Interviewer: This site mixes oily methionine and phenylalanine side chains with charged and polar groups, so a binder must cover the former while giving the latter partners or access to water. The target is a flowering-plant sequence annotated as angiotensin-converting enzyme 2, and the binder is a helical miniprotein of 94 residues.

Target: MCHKHQFPCLHCHPHDYIRMVQHMIENCLVFQMSKDECVEALAKHANIEPVITLTVWEELLKENKAFFQEYFQALSPRQSSVD

Starting binder: PSKKERIIERIEKLIEREAKELEELGLSEEELDEQAGRDIGSHGIQVHVLVKLLPSKKDRKEAEDAAFEIFEKYFGKYFEKEKEFLKELFEKNQ

The predicted pose of the binder on its target:
């Protein structure tokens, strides 16, 4: 059955697709997953090609450095301490 | 809070944020119907991935049930149209 309300695909709605991947990466960061863990989870559970996840990860990091650093550090405060 | 509780809190934050952003766009009823469907689908996949962070099948089921309630709370009638699609998505990956 043809459903317009299904999740976006890269062919039909490339901007919505990339935005979805961006949100998924954000979720991974909230739960302190590494880049490799994020790539694996998105490939395994959402059928997202690893190259897409890696590309979007690097672009998000470049465009939102302060956000990722602050957000990640707030969820993992021991990064600045070796106690 | 438990990992399950943190995941459910994240799911609600995601869905609430999207519903508010959608509402602020001031779309026509036809445009809103189409965009809401895509938003629900996109966030359904995000919920699916988040739920997989829970090792227990019981906890995954509880988180999925909570997500359905959250989708209904924030998307109302637009969620009713997508409910069966999301059920199939979650069941196929259990």
């Amino acid at each position: 059955m043809c459903h317009k309300h299904q999740f976006p695909c890269l062919h039909c709605h490339p901007h919505d697709y990339i935005r979805m991947v961006q949100h998924m990466i954000e979720n991974c960061l909230v739960f302190q997953m590494s880049k490799d863990e994020c790539v694996e989870a998105l490939a395994k559970h959402a059928n997202i090609e690893p190259v897409i996840t890696l590309t979007v990860w690097e672009e998000l990091l470049k465009e939102n450095k302060a956000f990722f650093q602050e957000y990640f550090q707030a969820l993992s405060p021991r990064q600045s301490s070796v106690d | 809070p438990s990992k399950k509780e943190r995941i459910i809190e994240r799911i609600e934050k995601l869905i609430e944020r999207e519903a508010k952003e959608l509402e602020e766009l001031g779309l026509s009823e036809e445009e809103l119907d189409e965009q809401a469907g895509r938003d629900i689908g996109s966030h359904g996949i995000q919920v699916h991935v988040l739920v997989k962070l829970l090792p227990s099948k019981k906890d995954r089921k509880e988180a999925e049930d909570a997500a359905f309630e959250i989708f209904e709370k924030y998307f109302g009638k637009y969620f009713e149209k997508e409910k069966e699609f999301l059920k199939e998505l979650f069941e196929k990956n259990q």

How is each change judged?

Designer: Every structure and every effect on binding here comes from computation, not experiment. Each round is compared with the baseline, the best design so far.

Interviewer: What does E18D do in the binder's first helix?

Designer: Predicted affinity holds steady, so the baseline stays. Aspartate is shorter than glutamate but still forms the salt bridge to target R19.

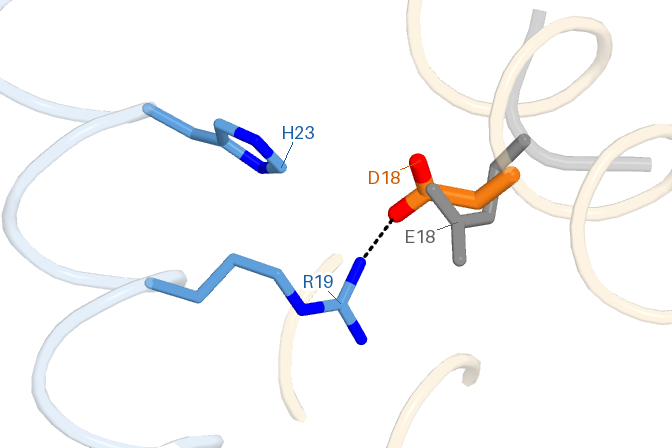
E18D beside target R19 and H23, with the old side chain gray, the new one orange and target residues blue. The close-ups each come from a single predicted structure, whose polar contacts are dashed; a bond that most other predictions lack is treated as absent in the text.

Interviewer: And L50I, in helix 2?

Designer: It is predicted to impair binding and is dropped. Leucine lies against target N27 and F31, whereas isoleucine reaches only F31. Branching closer to the backbone probably fits this spot less well.

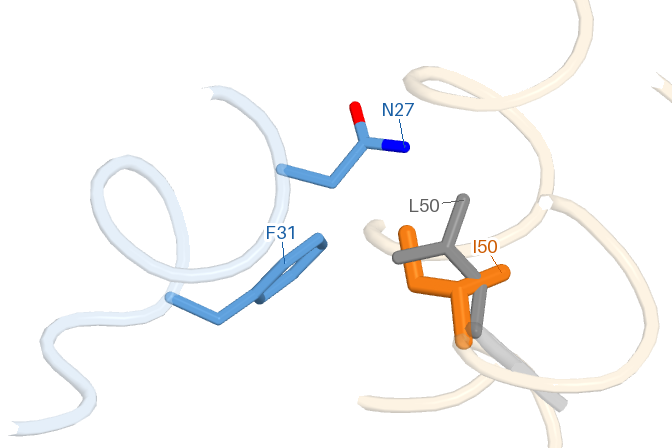
L50I with target N27 and F31.

Interviewer: What about D33Q, in the same helix?

Designer: The modelled interaction is about the same, and D33 stays. Neither side chain has a lasting contact with the target.

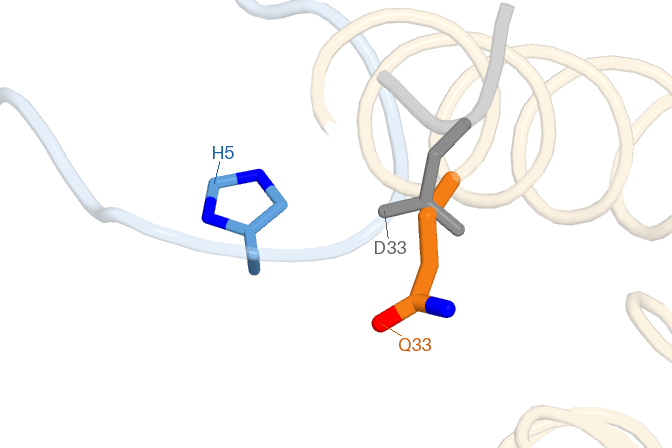
D33Q with target H5.

Interviewer: Suppose R10L in helix 1 comes with I45Q in helix 2?

Designer: That is a far poorer predicted binder, and both are discarded. Binder R10 forms a salt bridge to target E26 and a hydrogen bond to N27. Leucine makes neither and loses target V30, though it touches N27 and F31. Binder I45 nestles among target F7, M20, M24 and A46, of which glutamine keeps only F7. The bridge from binder R38 to target D16 also goes. A polar amide plausibly suits that oily patch badly, but this round cannot separate the changes.

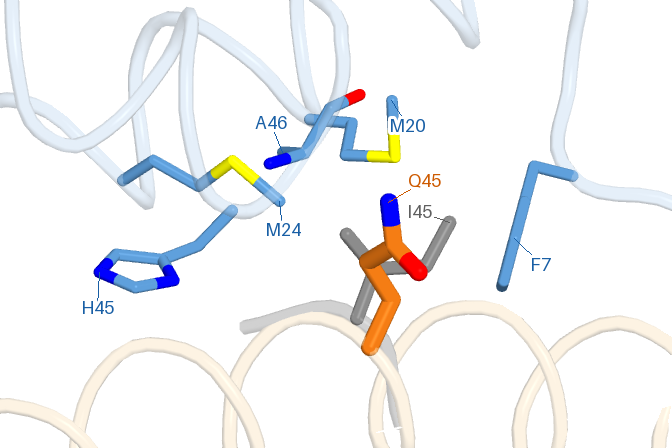
I45Q with target F7, M20, M24, H45 and A46.

Interviewer: How does E82H fare in helix 4?

Designer: Predicted binding is essentially unchanged, so E82 remains. Glutamate has no steady partner here, and histidine only grazes target Q6. A backbone hydrogen bond appears between binder G41 and target Q6, without evident benefit.

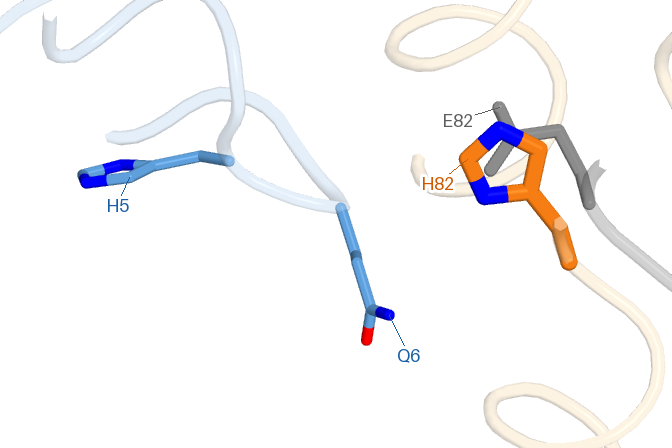
E82H with target H5 and Q6.

Interviewer: What happens with I45L?

Designer: Predicted affinity increases, and L45 enters the baseline. Leucine meets the same target residues, F7, M20, M24 and A46, while binder L89 gains contact with F7. Since both isomers are hydrophobic, the advantage probably lies in shape, or in leucine's greater liking for helices.

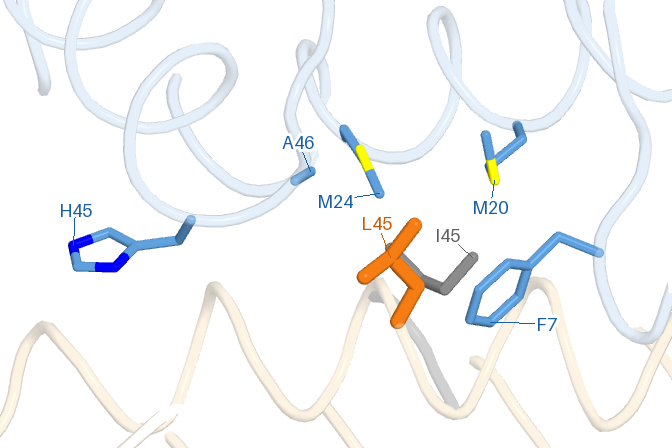
I45L with target F7, M20, M24, H45 and A46.

Interviewer: And H43L, nearby on helix 2?

Designer: The modelled interaction gets stronger, so this is carried forward too. Histidine brushes target H23, while leucine has no steady target contact. Meanwhile binder Q46 leaves target H23 and hydrogen-bonds to N27. The benefit may be indirect, although that bond also appears with E18D, which brings no gain.

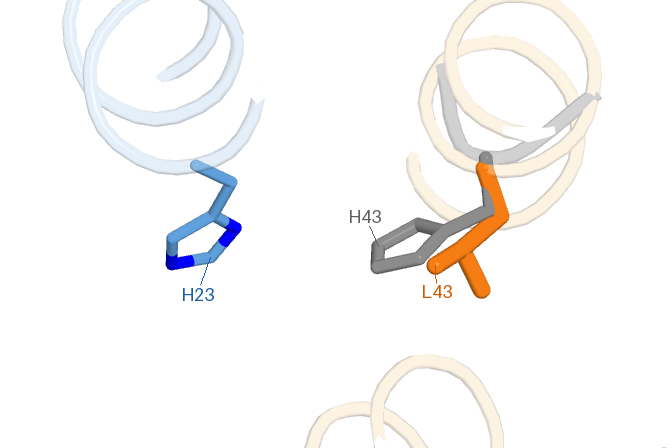
H43L with target H23.

Interviewer: What does reversing a charge with D33R do?

Designer: It leaves predicted affinity about where it is, and is not kept. Like aspartate and glutamine, arginine finds no regular partner on the target.

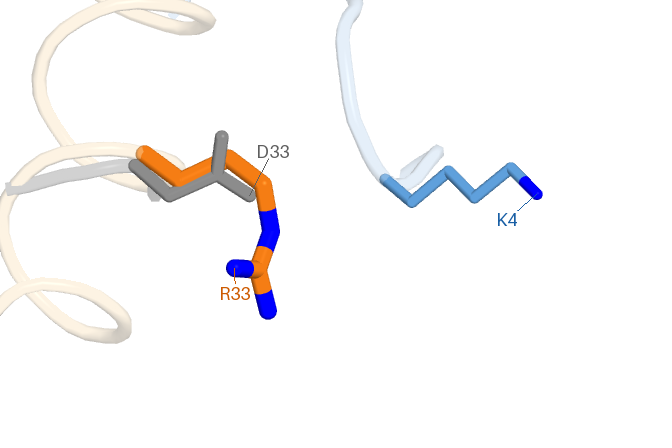
D33R with target K4.

Interviewer: How about L45P?

Designer: Predicted affinity decreases, so leucine stays. Proline keeps target F7 and M20 but loses M24 and A46. Along the helix, binder Q35, R38 and S42 lose contacts with target D16, H13 and M20, respectively. Proline cannot donate a backbone hydrogen bond, so a distorted helix may explain the spread.

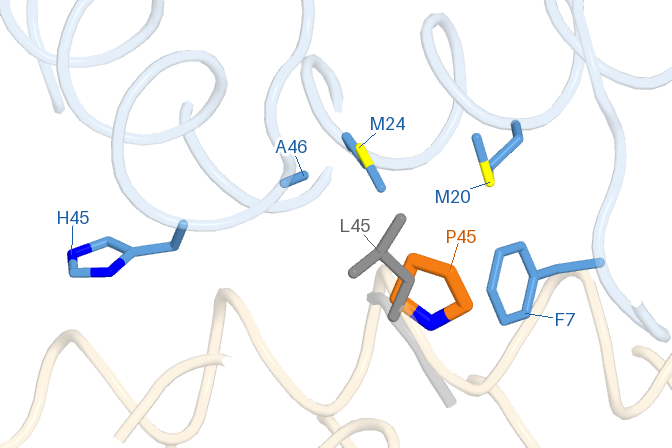
L45P with target F7, M20, M24, H45 and A46.

Interviewer: And F85E, in helix 4?

Designer: It is a comparable predicted binder, and F85 remains. The ring touches target H5, Q6 and F7, and glutamate only Q6, which suggests those extra contacts contribute little.

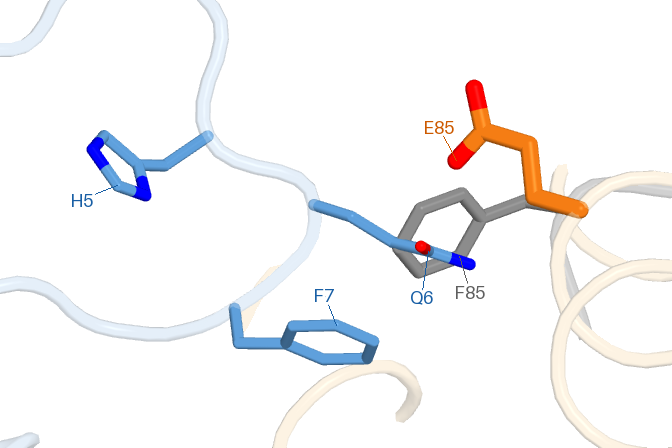
F85E with target H5, Q6 and F7.

Interviewer: What comes of E82L?

Designer: There is no appreciable shift in predicted binding, so the baseline holds. In this baseline glutamate rests against target H5, and leucine simply trades that for neighboring Q6.

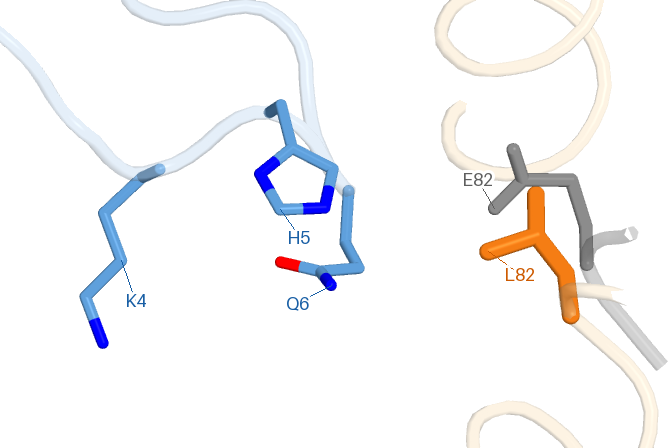
E82L with target K4, H5 and Q6.

Interviewer: What if H48L and L53F come together on helix 2?

Designer: The modelled interaction stays level, and neither is adopted. Binder H48 leans on target H45, which leucine scarcely reaches. Phenylalanine at 53 meets target F31 and M33, as leucine does. Binder E21 also loses its salt bridge to target R19. Opposing effects could be hidden in the pair.

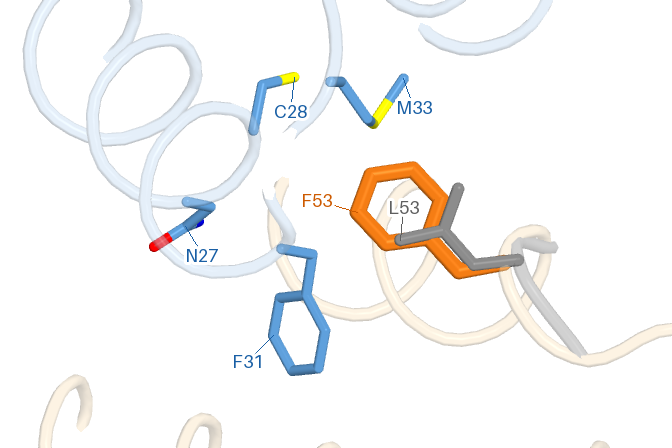
L53F with target N27, C28, F31 and M33.

Interviewer: And E23R in helix 1 with L89F in helix 4?

Designer: Together they are predicted to improve binding, and both join the baseline. Position 23 has no steady target contact either way, and position 89 touches target F7 before and after. An aromatic ring may cover F7 better, or the charge reversal may act at a distance. Neither change can take the credit alone.

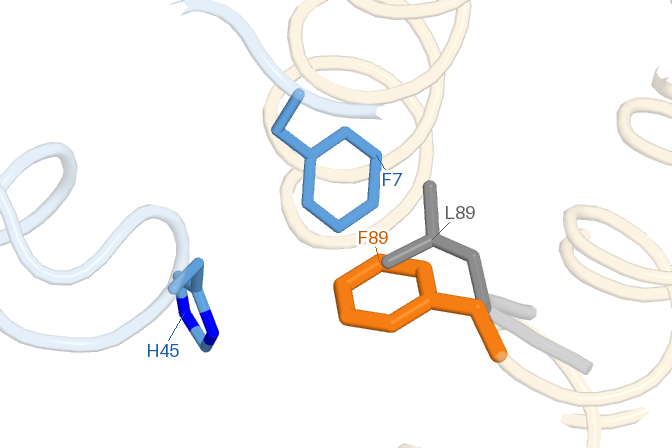
L89F with target F7 and H45.

Interviewer: How does E82Q compare with that baseline?

Designer: Predicted affinity is similar, so E82 stays. Glutamine hydrogen-bonds to target Q6, where glutamate now has no steady contact. Such a bond may merely replace one with water.

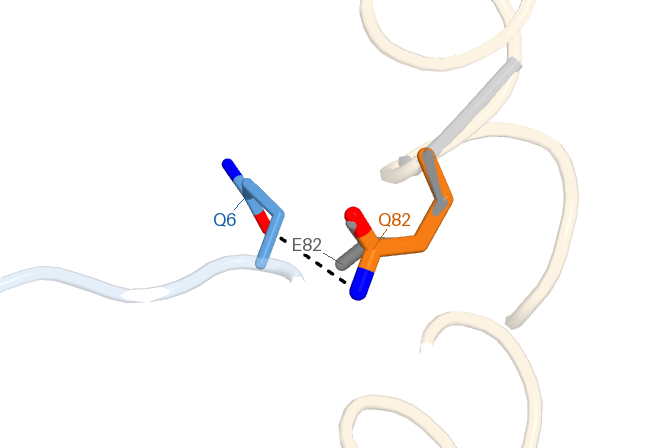
E82Q with target Q6.

Interviewer: What about L53T?

Designer: It makes little difference to predicted binding and is left out. The smaller, polar threonine gives up target F31 and M33, and binder R6 loses its hydrogen bond to the backbone of target V30. The contacts don't explain this tolerance.

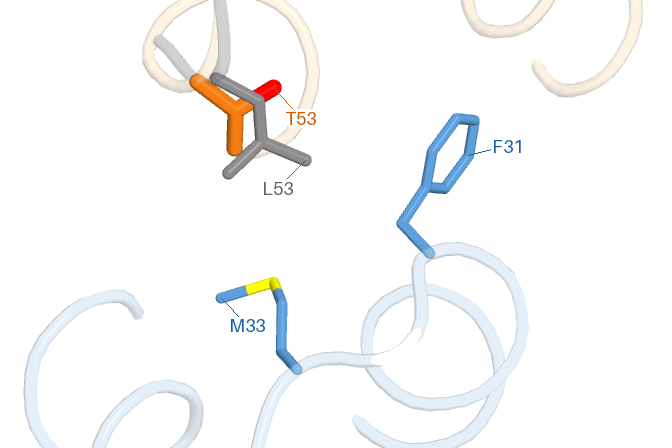
L53T with target F31 and M33.

Interviewer: And R10L by itself?

Designer: The modelled interaction is roughly as strong, and R10 is retained. Leucine touches target N27 and F31 but forfeits arginine's polar bonds, and binder R17 also loses its bridge to target E26. This points toward I45Q as the main problem in the earlier pair, though the baseline now differs.

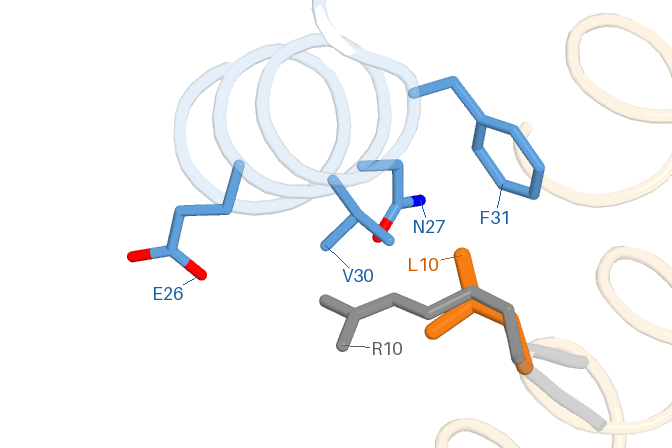
R10L with target E26, N27, V30 and F31.

Interviewer: What does R38K do in helix 2?

Designer: Predicted affinity hardly moves, so arginine stays. It hydrogen-bonds to target H13 and forms a salt bridge with D16, while lysine only skims both. Keeping a positive charge nearby may be enough.

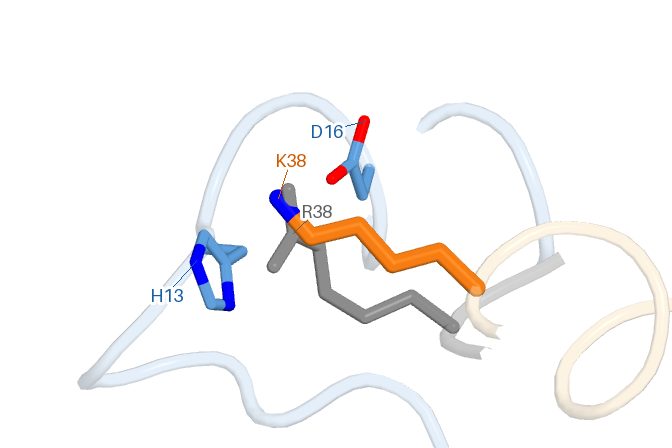
R38K with target H13 and D16.

Interviewer: And R38I together with L45F?

Designer: The modelled interaction gets weaker, and both are rejected. Isoleucine touches target H13 and D16 without polar bonds, and binder D39 now lies close to target D16, acid against acid. Phenylalanine keeps leucine's partners but may crowd them. Repulsion, bulk or both could be responsible.

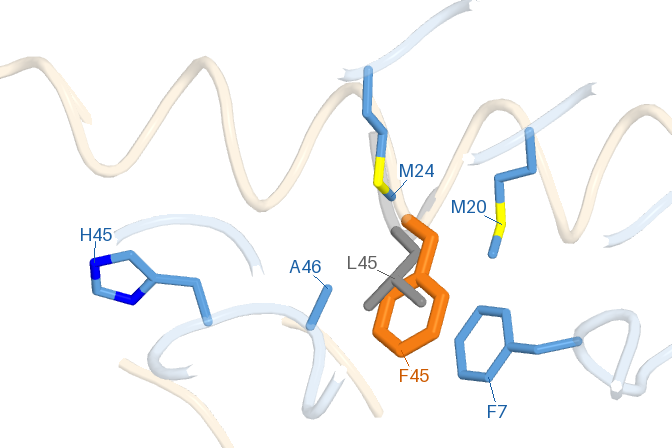
L45F with target F7, M20, M24, H45 and A46.

Interviewer: Which design ranks highest overall?

Designer: The one carrying E23R, H43L, I45L and L89F. It is a far better predicted binder than the start, with a confidently modelled interface.

Its sequence: PSKKERIIERIEKLIEREAKELRELGLSEEELDEQAGRDIGSLGLQVHVLVKLLPSKKDRKEAEDAAFEIFEKYFGKYFEKEKEFLKEFFEKNQ

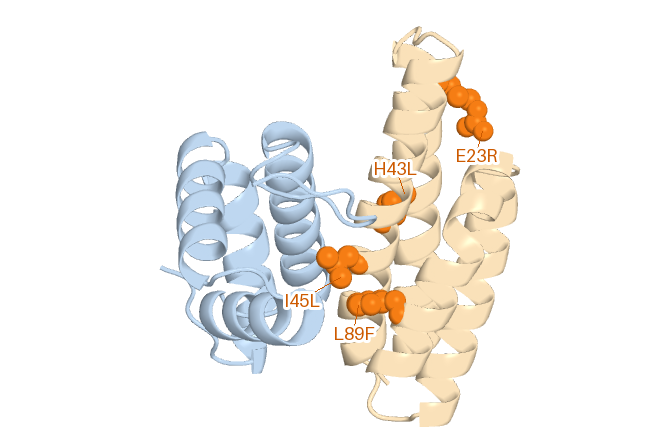
The final complex, with the target pale blue, the binder pale orange and side chains that differ from the start as orange spheres.

Interviewer: So what does this target want from a binder?

Designer: The predictions favor well-shaped hydrophobic side chains on helix 2: leucine at 45 for target F7, M20, M24 and A46, and leucine at 50 for target N27 and F31. They also favor leucine at 43 and, as a pair, arginine at 23 with phenylalanine at 89 beside target F7.

Around that core, the best model sets binder acids at 18 and 21 against target R19, arginines at 10 and 17 against target E26, and a positive residue at 38 against target D16. Individual salt bridges appear forgiving, as do binder positions 33, 53, 82 and 85. The predictions argue against proline at 45 and isoleucine at 50. From paired changes, and so less firmly, they also discourage a polar or bulky residue at 45 and the loss of positive charge at 38.